Designing a nanobody against NifW

This site on the bacterial nitrogenase-stabilizing protein NifW poses a mixed chemical problem. Its helices set greasy leucines and a tyrosine among acidic side chains, beside a glycine-containing loop. A binder has to cover nonpolar surface without stranding charged groups away from water or a partner.

The target sequence: MFDTELELDMEALESAEDFLEYFGIEYDSAVVQVNRLHILQRFHDYLSAGGLPAEEDLRRELYRELLQSAYEDFVKSNALTEKVFNVFKVQKNQIFVPLSSLLIQR

The starting nanobody: QLQLVESGGGLVQAGGSLRLSCTASGSSLYSGWFRQGPGKEREFVAVIVSRNGNTYYVDSVKGRFTISRDNAKNTLYLQMNSLKSEDTAVYYCAAFAPYPIPKLYWGKGTRVTVSS

Structure prediction before any mutation:
């Protein structure tokens, strides 16, 4: 395997934030805080599939694309979770008003 | 599982042109072309990234080869112009699919022979 500057740099990275910042990927801190371990696991799963170019510049771009994709999967998941929570919160407030009516039925 | 079917290979004179095609059964994060010449290791040729359409080429083919994709047909193309004898190889379509298991898929290859 190659002992290039890219791979040496990556050996020093630990967190999802470290990787995202190294590759210059803009990210939402709230998404990363909730999904930190899952993003890294998905990224490493992508890298383990093999078939990477020998050319460092090309390999760097593919690593960046794979990390971007790993992160983006959780942007969508987090947005859906927030939408469900907000809908559930509104329904809970509506249910609370009817629940007050139900408590009268004791 | 992703299925890749290449076509378009053949015998061509130096300076000539060929267009390779690869039809995919599904989507990928990136797709591209590799080649393996006689007695050589498989080498990267070109890639197109699905998210942003960016393309990257090995230096030896820059300016002569153009990778492109028709998303409606799930078909990847490699336009090869100004062909040289050193371009003689089996050309493989490759595509990286993240689901259900992240994997790089390969076609069976199509042979390109450039005669001088």
């Amino acid at each position: 395997m190659f002992d290039t500057e890219l791979e040496l740099d990556m050996e020093a990275l630990e967190s999802a934030e470290d990787f995202l910042e190294y590759f210059g990927i803009e990210y939402d801190s709230a998404v990363v805080q909730v999904n930190r371990l899952h993003i890294l696991q998905r990224f490493h799963d992508y890298l383990s599939a093999g078939g990477l170019p020998a050319e460092e510049d090309l390999r760097r771009e593919l690593y960046r694309e794979l990390l971007q994709s790993a992160y983006e999967d959780f942007v969508k998941s987090n947005a859906l979770t927030e939408k469900v929570f907000n809908v559930f919160k509104v329904q809970k407030n509506q249910i609370f008003v009817p629940l007050s009516s139900l408590l009268i039925q004791r | 599982q992703l299925q890749l079917v290449e076509s378009g290979g053949g015998l061509v004179q130096a300076g000539g042109s060929l267009r390779l095609s690869c039809t995919a059964s599904g989507s990928s994060l990136y797709s591209g072309w590799f080649r393996q010449g006689p007695g050589k290791e498989r080498e990267f040729v070109a890639v197109i990234v699905s998210r942003n359409g960016n393309t990257y080429y090995v230096d030896s083919v820059k300016g002569r080869f153009t990778i492109s994709r028709d998303n409606a047909k799930n078909t990847l193309y490699l336009q090869m112009n100004s062909l040289k004898s050193e371009d003689t190889a089996v050309y493989y379509c490759a595509a990286f699919a993240p689901y259900p298991i992240p994997k790089l898929y390969w076609g069976k290859g199509t042979r390109v022979t450039v005669s001088s």

All structures and binding effects here are computed, and none is measured. Numbering is sequential along each chain rather than by an antibody scheme, and residues belong to the binder unless marked as the target's. Each mutant is made from the working design, the best so far.

1. Q: Is the S31M+V49I mutant predicted to bind more tightly than the starting nanobody? A: Yes, and it becomes the working design. Position 31 has no steady target contact before or after, while I49 rests against target E65 as valine did. The larger side chains may fill space better, but the contacts do not explain the gain or single out either swap.

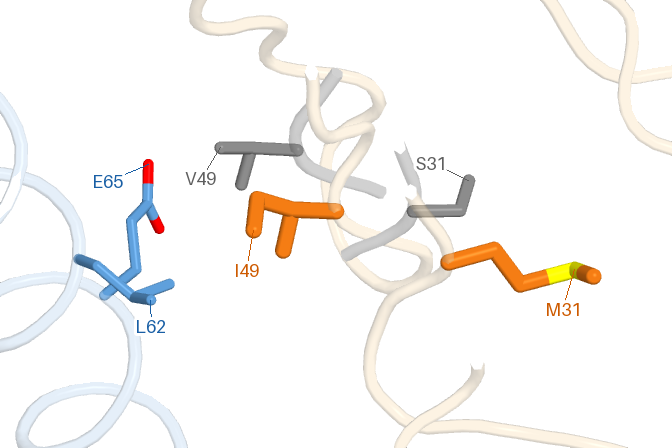
V49I and S31M are shown with target L62 and E65, with old side chains gray, new ones orange and target residues blue. Only one of the repeated predictions is pictured each time, with dashes for its possible hydrogen bonds; a bond that most other predictions lack is treated as absent in the text.

2. Q: Does L29F+N54P undermine the working design's predicted binding? A: Yes, severely. L29 lay against target Y46 and S69, and N54 hydrogen-bonded to target E65, but the mutant cannot be placed with confidence. Phenylalanine may crowd its neighbours, while proline gives up the amide and restricts the backbone.

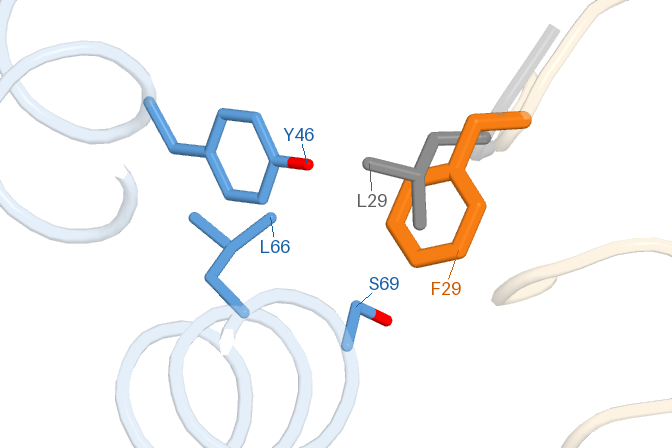
L29F is laid onto the earlier design's pose beside target Y46, L66 and S69.

3. Q: Does S50P+K103E push predicted affinity up or down? A: Down. Position 50 still has no steady contact, and position 103 still only grazes target A49. Elsewhere, F34 loses touch with target G51. Proline may distort the backbone, though the contacts leave the cause unclear.

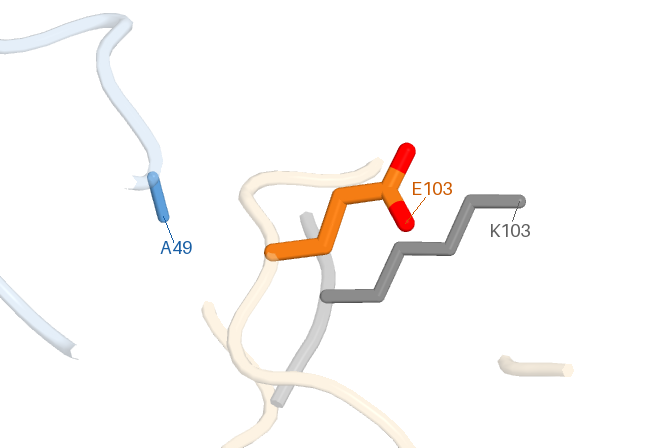
K103E is shown with target A49.

4. Q: Is F96G+L104A expected to tighten binding? A: No, predicted binding is weaker. F96 lay against target Y46 and A49, whereas glycine holds neither. A104 settles on target A49, which leucine only brushed. The binder shifts, with target L62 losing Y30 and gaining F44 and Y56. Removing the ring plausibly leaves a gap.

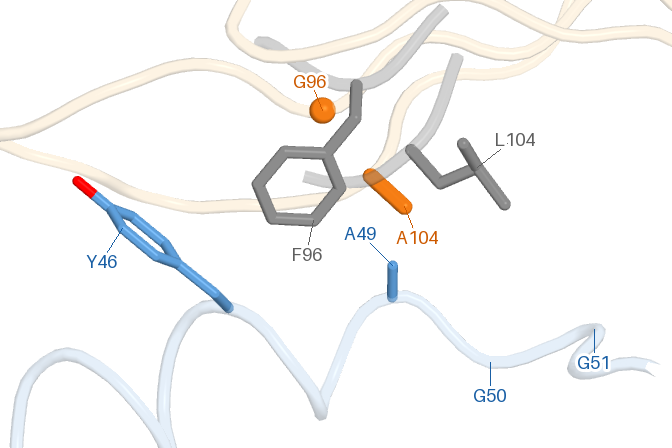
L104A and F96G are shown with target Y46, A49, G50 and G51.

5. Q: Does N52Y+F96I undercut what the working design does well? A: Yes, predicted binding falls sharply. No reliable binding arrangement emerges. Previously, N52 hydrogen-bonded to target E65 and F96 covered target Y46 and A49. Tyrosine may be too bulky for the first job, or branched isoleucine poorly shaped for the second.

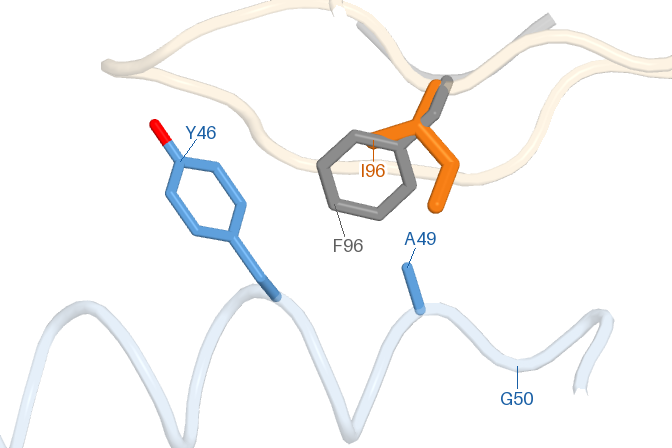
F96I is shown with target Y46, A49 and G50.

6. Q: Which way does L29H+L104V move computed affinity? A: Down. H29 keeps contact with target Y46 and adds a hydrogen bond to it, but loses target S69. V104 meets target A49 more fully than leucine did. Meanwhile, Y30 leaves target L62 and P102 leaves target Y46, losses that may outweigh the new bond.

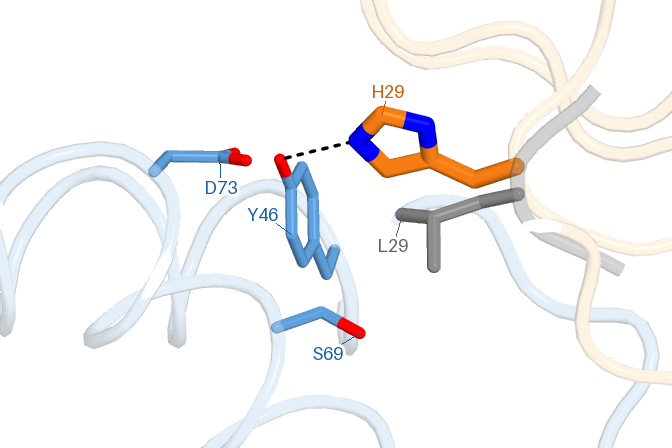
L29H is shown with target Y46, S69 and D73.

7. Q: Is the I49N+N54K mutant modelled as binding more tightly? A: No, far more weakly. I49 pressed against target E65 and N54 hydrogen-bonded to it, while the mutant has no dependable placement. Lysine might seem suited to an acidic surface, but replacing both partners of that glutamate may spoil the local fit.

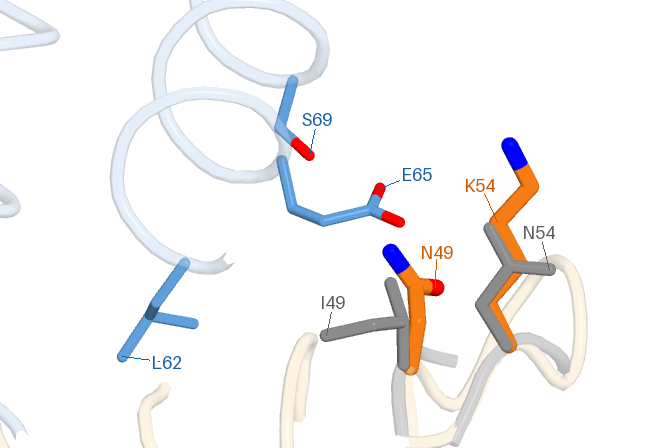
N54K and I49N are laid onto the earlier design's pose beside target L62, E65 and S69.

8. Q: Does L29F+Y56R undermine the predicted interface? A: Yes, greatly. The binder's position becomes uncertain. L29 touched target Y46 and S69, while Y56 lay along target E61 and E65, hydrogen-bonding to the latter. L29F is a suspect because it also appears in mutant 2, but neither mutant isolates it.

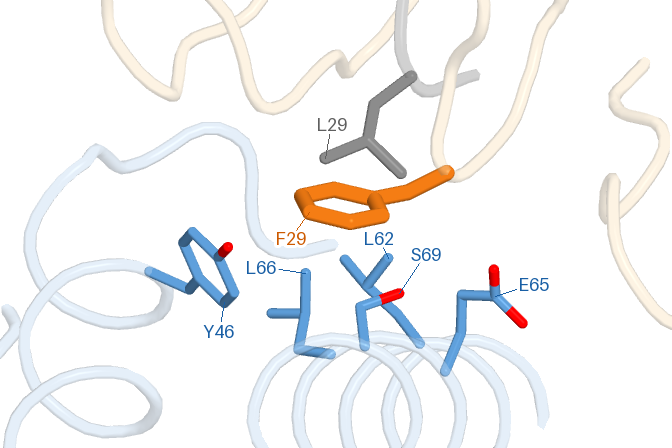
L29F is shown with target Y46, L62, E65, L66 and S69.

9. Q: Does S50V raise or lower predicted affinity? A: It raises it, and the swap is carried forward. Neither serine nor valine steadily touches the target. However, V47 and Y56 gain target L58 and R51 settles against target E65, while contacts with target G51, P53 and L66 are lost. Valine favors extended strands, so it may act indirectly by positioning its neighbours.

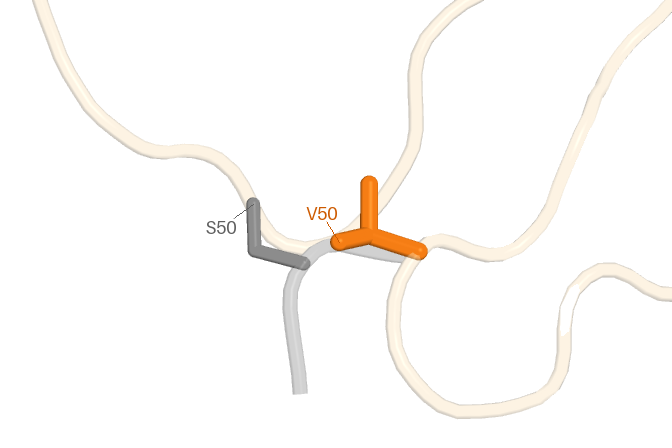
S50V is shown with no target residue close enough to draw.

10. Q: Is R51K+L104M predicted to bind more tightly than the working design? A: No, more weakly. R51 lay along target E65 and Q68, forming a salt bridge with E65, whereas lysine pairs with target E72. M104 rests on target G51, which leucine only skimmed, but V47 and Y56 lose target L58. Keeping the positive charge does not seem sufficient here.

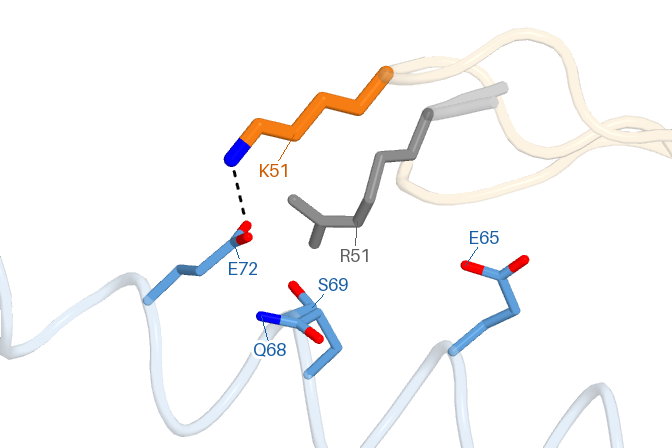
R51K is shown with target E65, Q68, S69 and E72.

11. Q: Does I49V+Y99R erode the working design's modelled binding? A: Yes, by a wide margin. Valine keeps isoleucine's contact with target E65. Y99 touched and hydrogen-bonded to target D73. Arginine forms a salt bridge there but also brings its positive charge near target R42. Repulsion is a plausible cause, although undoing V49I may contribute.

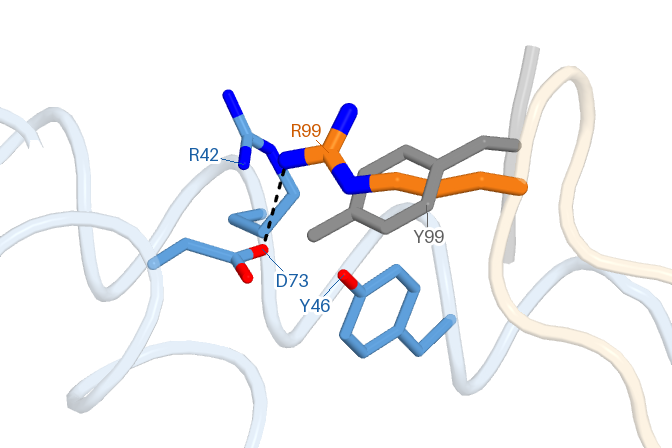
Y99R is shown with target R42, Y46 and D73.

12. Q: Does L29D+Y56W push expected affinity up or down? A: Far down. L29 touched target S69 and Y56 lay against target L58 and E61, but the mutant yields no trustworthy complex. Aspartate may be unwelcome near this acidic surface, and tryptophan may not fit tyrosine's space.

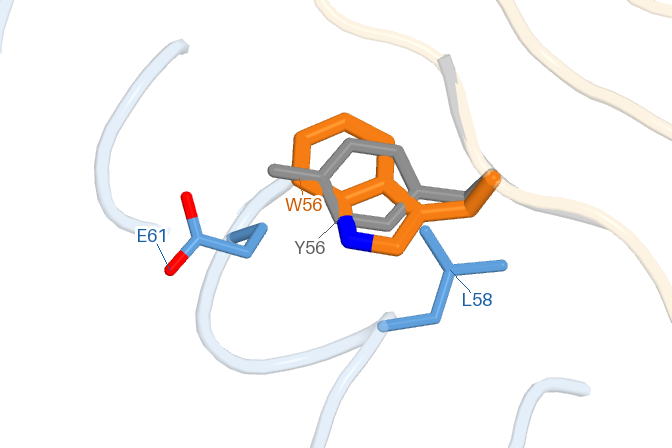
Y56W is laid onto the earlier design's pose beside target L58 and E61.

13. Q: Is the R51N mutant predicted to hold the target more tightly? A: No, less tightly. Short, neutral asparagine loses arginine's salt bridge to target E65 and its contact with target Q68. The binder shifts, regaining target G51, P53 and L66 as V47 and Y56 leave target L58. This lone swap suggests that arginine's reach, charge or both matter.

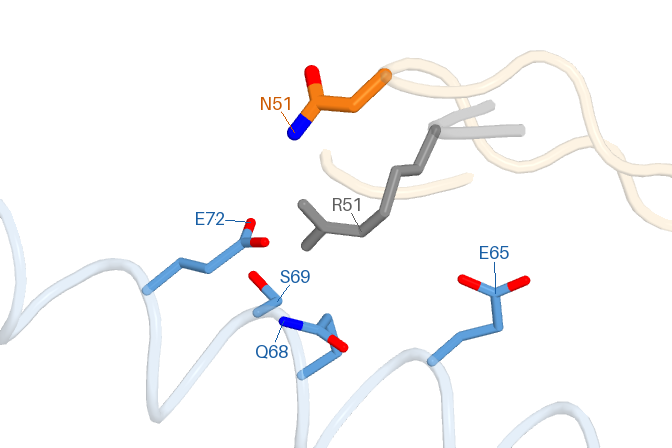
R51N is shown with target E65, Q68, S69 and E72.

14. Q: Does Y30F undermine what the working design does well? A: Yes, predicted binding weakens. The ring still sits against target L52 and L62, so its own contacts do not explain the hydroxyl's value. Elsewhere, F96 loses target G50 and P102 loses target A49, while Y99 gains a hydrogen bond to target R42 and L104 settles on target G51.

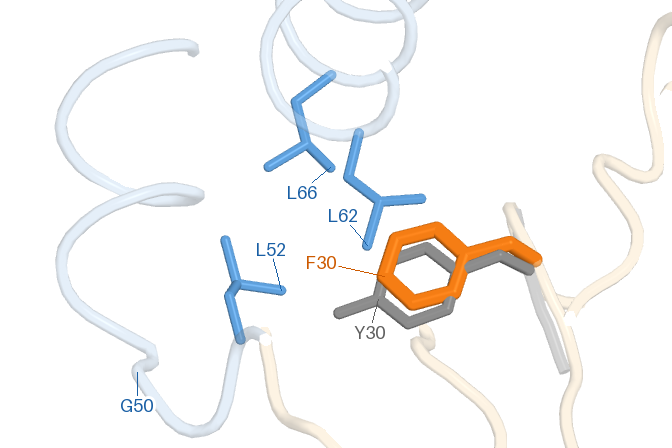
Y30F is shown with target G50, L52, L62 and L66.

15. Q: In which direction does Y30D move computed affinity? A: Steeply down. Y30 covered target L52 and L62, and with aspartate no convincing pose is found. A short, charged side chain is probably a poor partner for these leucines, since burying it means stripping away water without compensation.

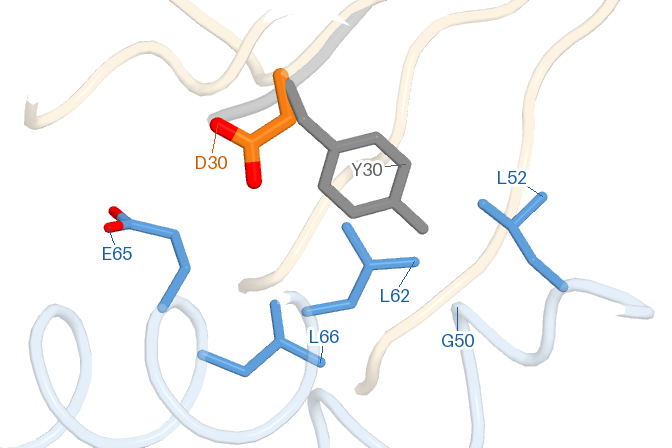
Y30D is laid onto the earlier design's pose beside target G50, L52, L62, E65 and L66.

16. Q: Is F96Y+Y99H expected to tighten binding? A: Yes, and both swaps are kept. Y96 retains target A49 and L66, and trades phenylalanine's packing against target Y46 and G50 for a hydrogen bond to that tyrosine's backbone. H99 keeps the hydrogen bond to target D73, without the packing, and adds one to target Y46. P102 loses target D45. The new bonds plausibly explain the gain, though neither swap is tested alone.

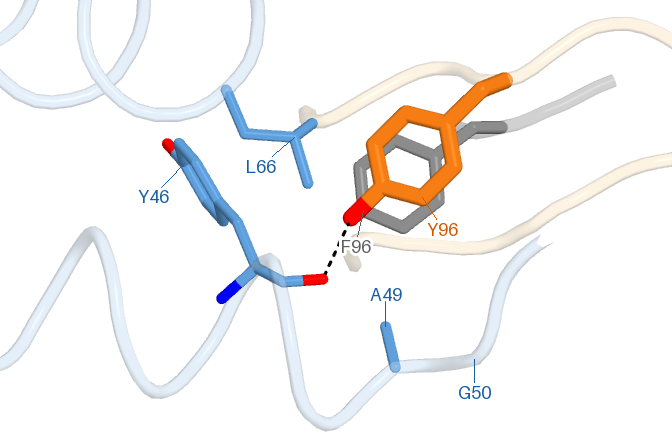
F96Y is shown with target Y46, A49, G50 and L66.

The best design overall is mutant 16, which carries S31M+V49I+S50V+F96Y+Y99H. It is predicted to bind far better than the start, with a confidently modelled interface.

Its sequence: QLQLVESGGGLVQAGGSLRLSCTASGSSLYMGWFRQGPGKEREFVAVIIVRNGNTYYVDSVKGRFTISRDNAKNTLYLQMNSLKSEDTAVYYCAAYAPHPIPKLYWGKGTRVTVSS

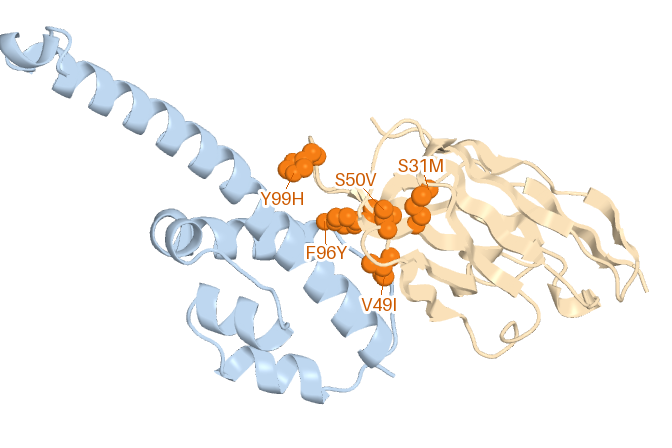
The whole final complex shows the target in pale blue and the binder in pale orange, with side chains that differ from the start as orange spheres.

For this target, the predictions favor nonpolar cover for the leucines and well-placed polar partners nearby. Position 30 prefers tyrosine against target L52 and L62, while V47 and Y56 cover target L58. Along the acidic helix, I49 supplies packing, R51 forms salt bridges with target E65 and E72, and N52, N54 and Y56 hydrogen-bond to target E61. Around target Y46, the favored pair is Y96 and H99, both rings that can hydrogen-bond. Leucine remains at 29, and valine at 50 appears to help indirectly.

The predictions argue against aspartate or phenylalanine at 30 and asparagine at 51. Less certainly, because the swaps come in pairs, they also discourage replacing L29 or Y56, removing the ring at 96, putting proline at 50 or 54, and placing a positive charge at 99 beside target R42.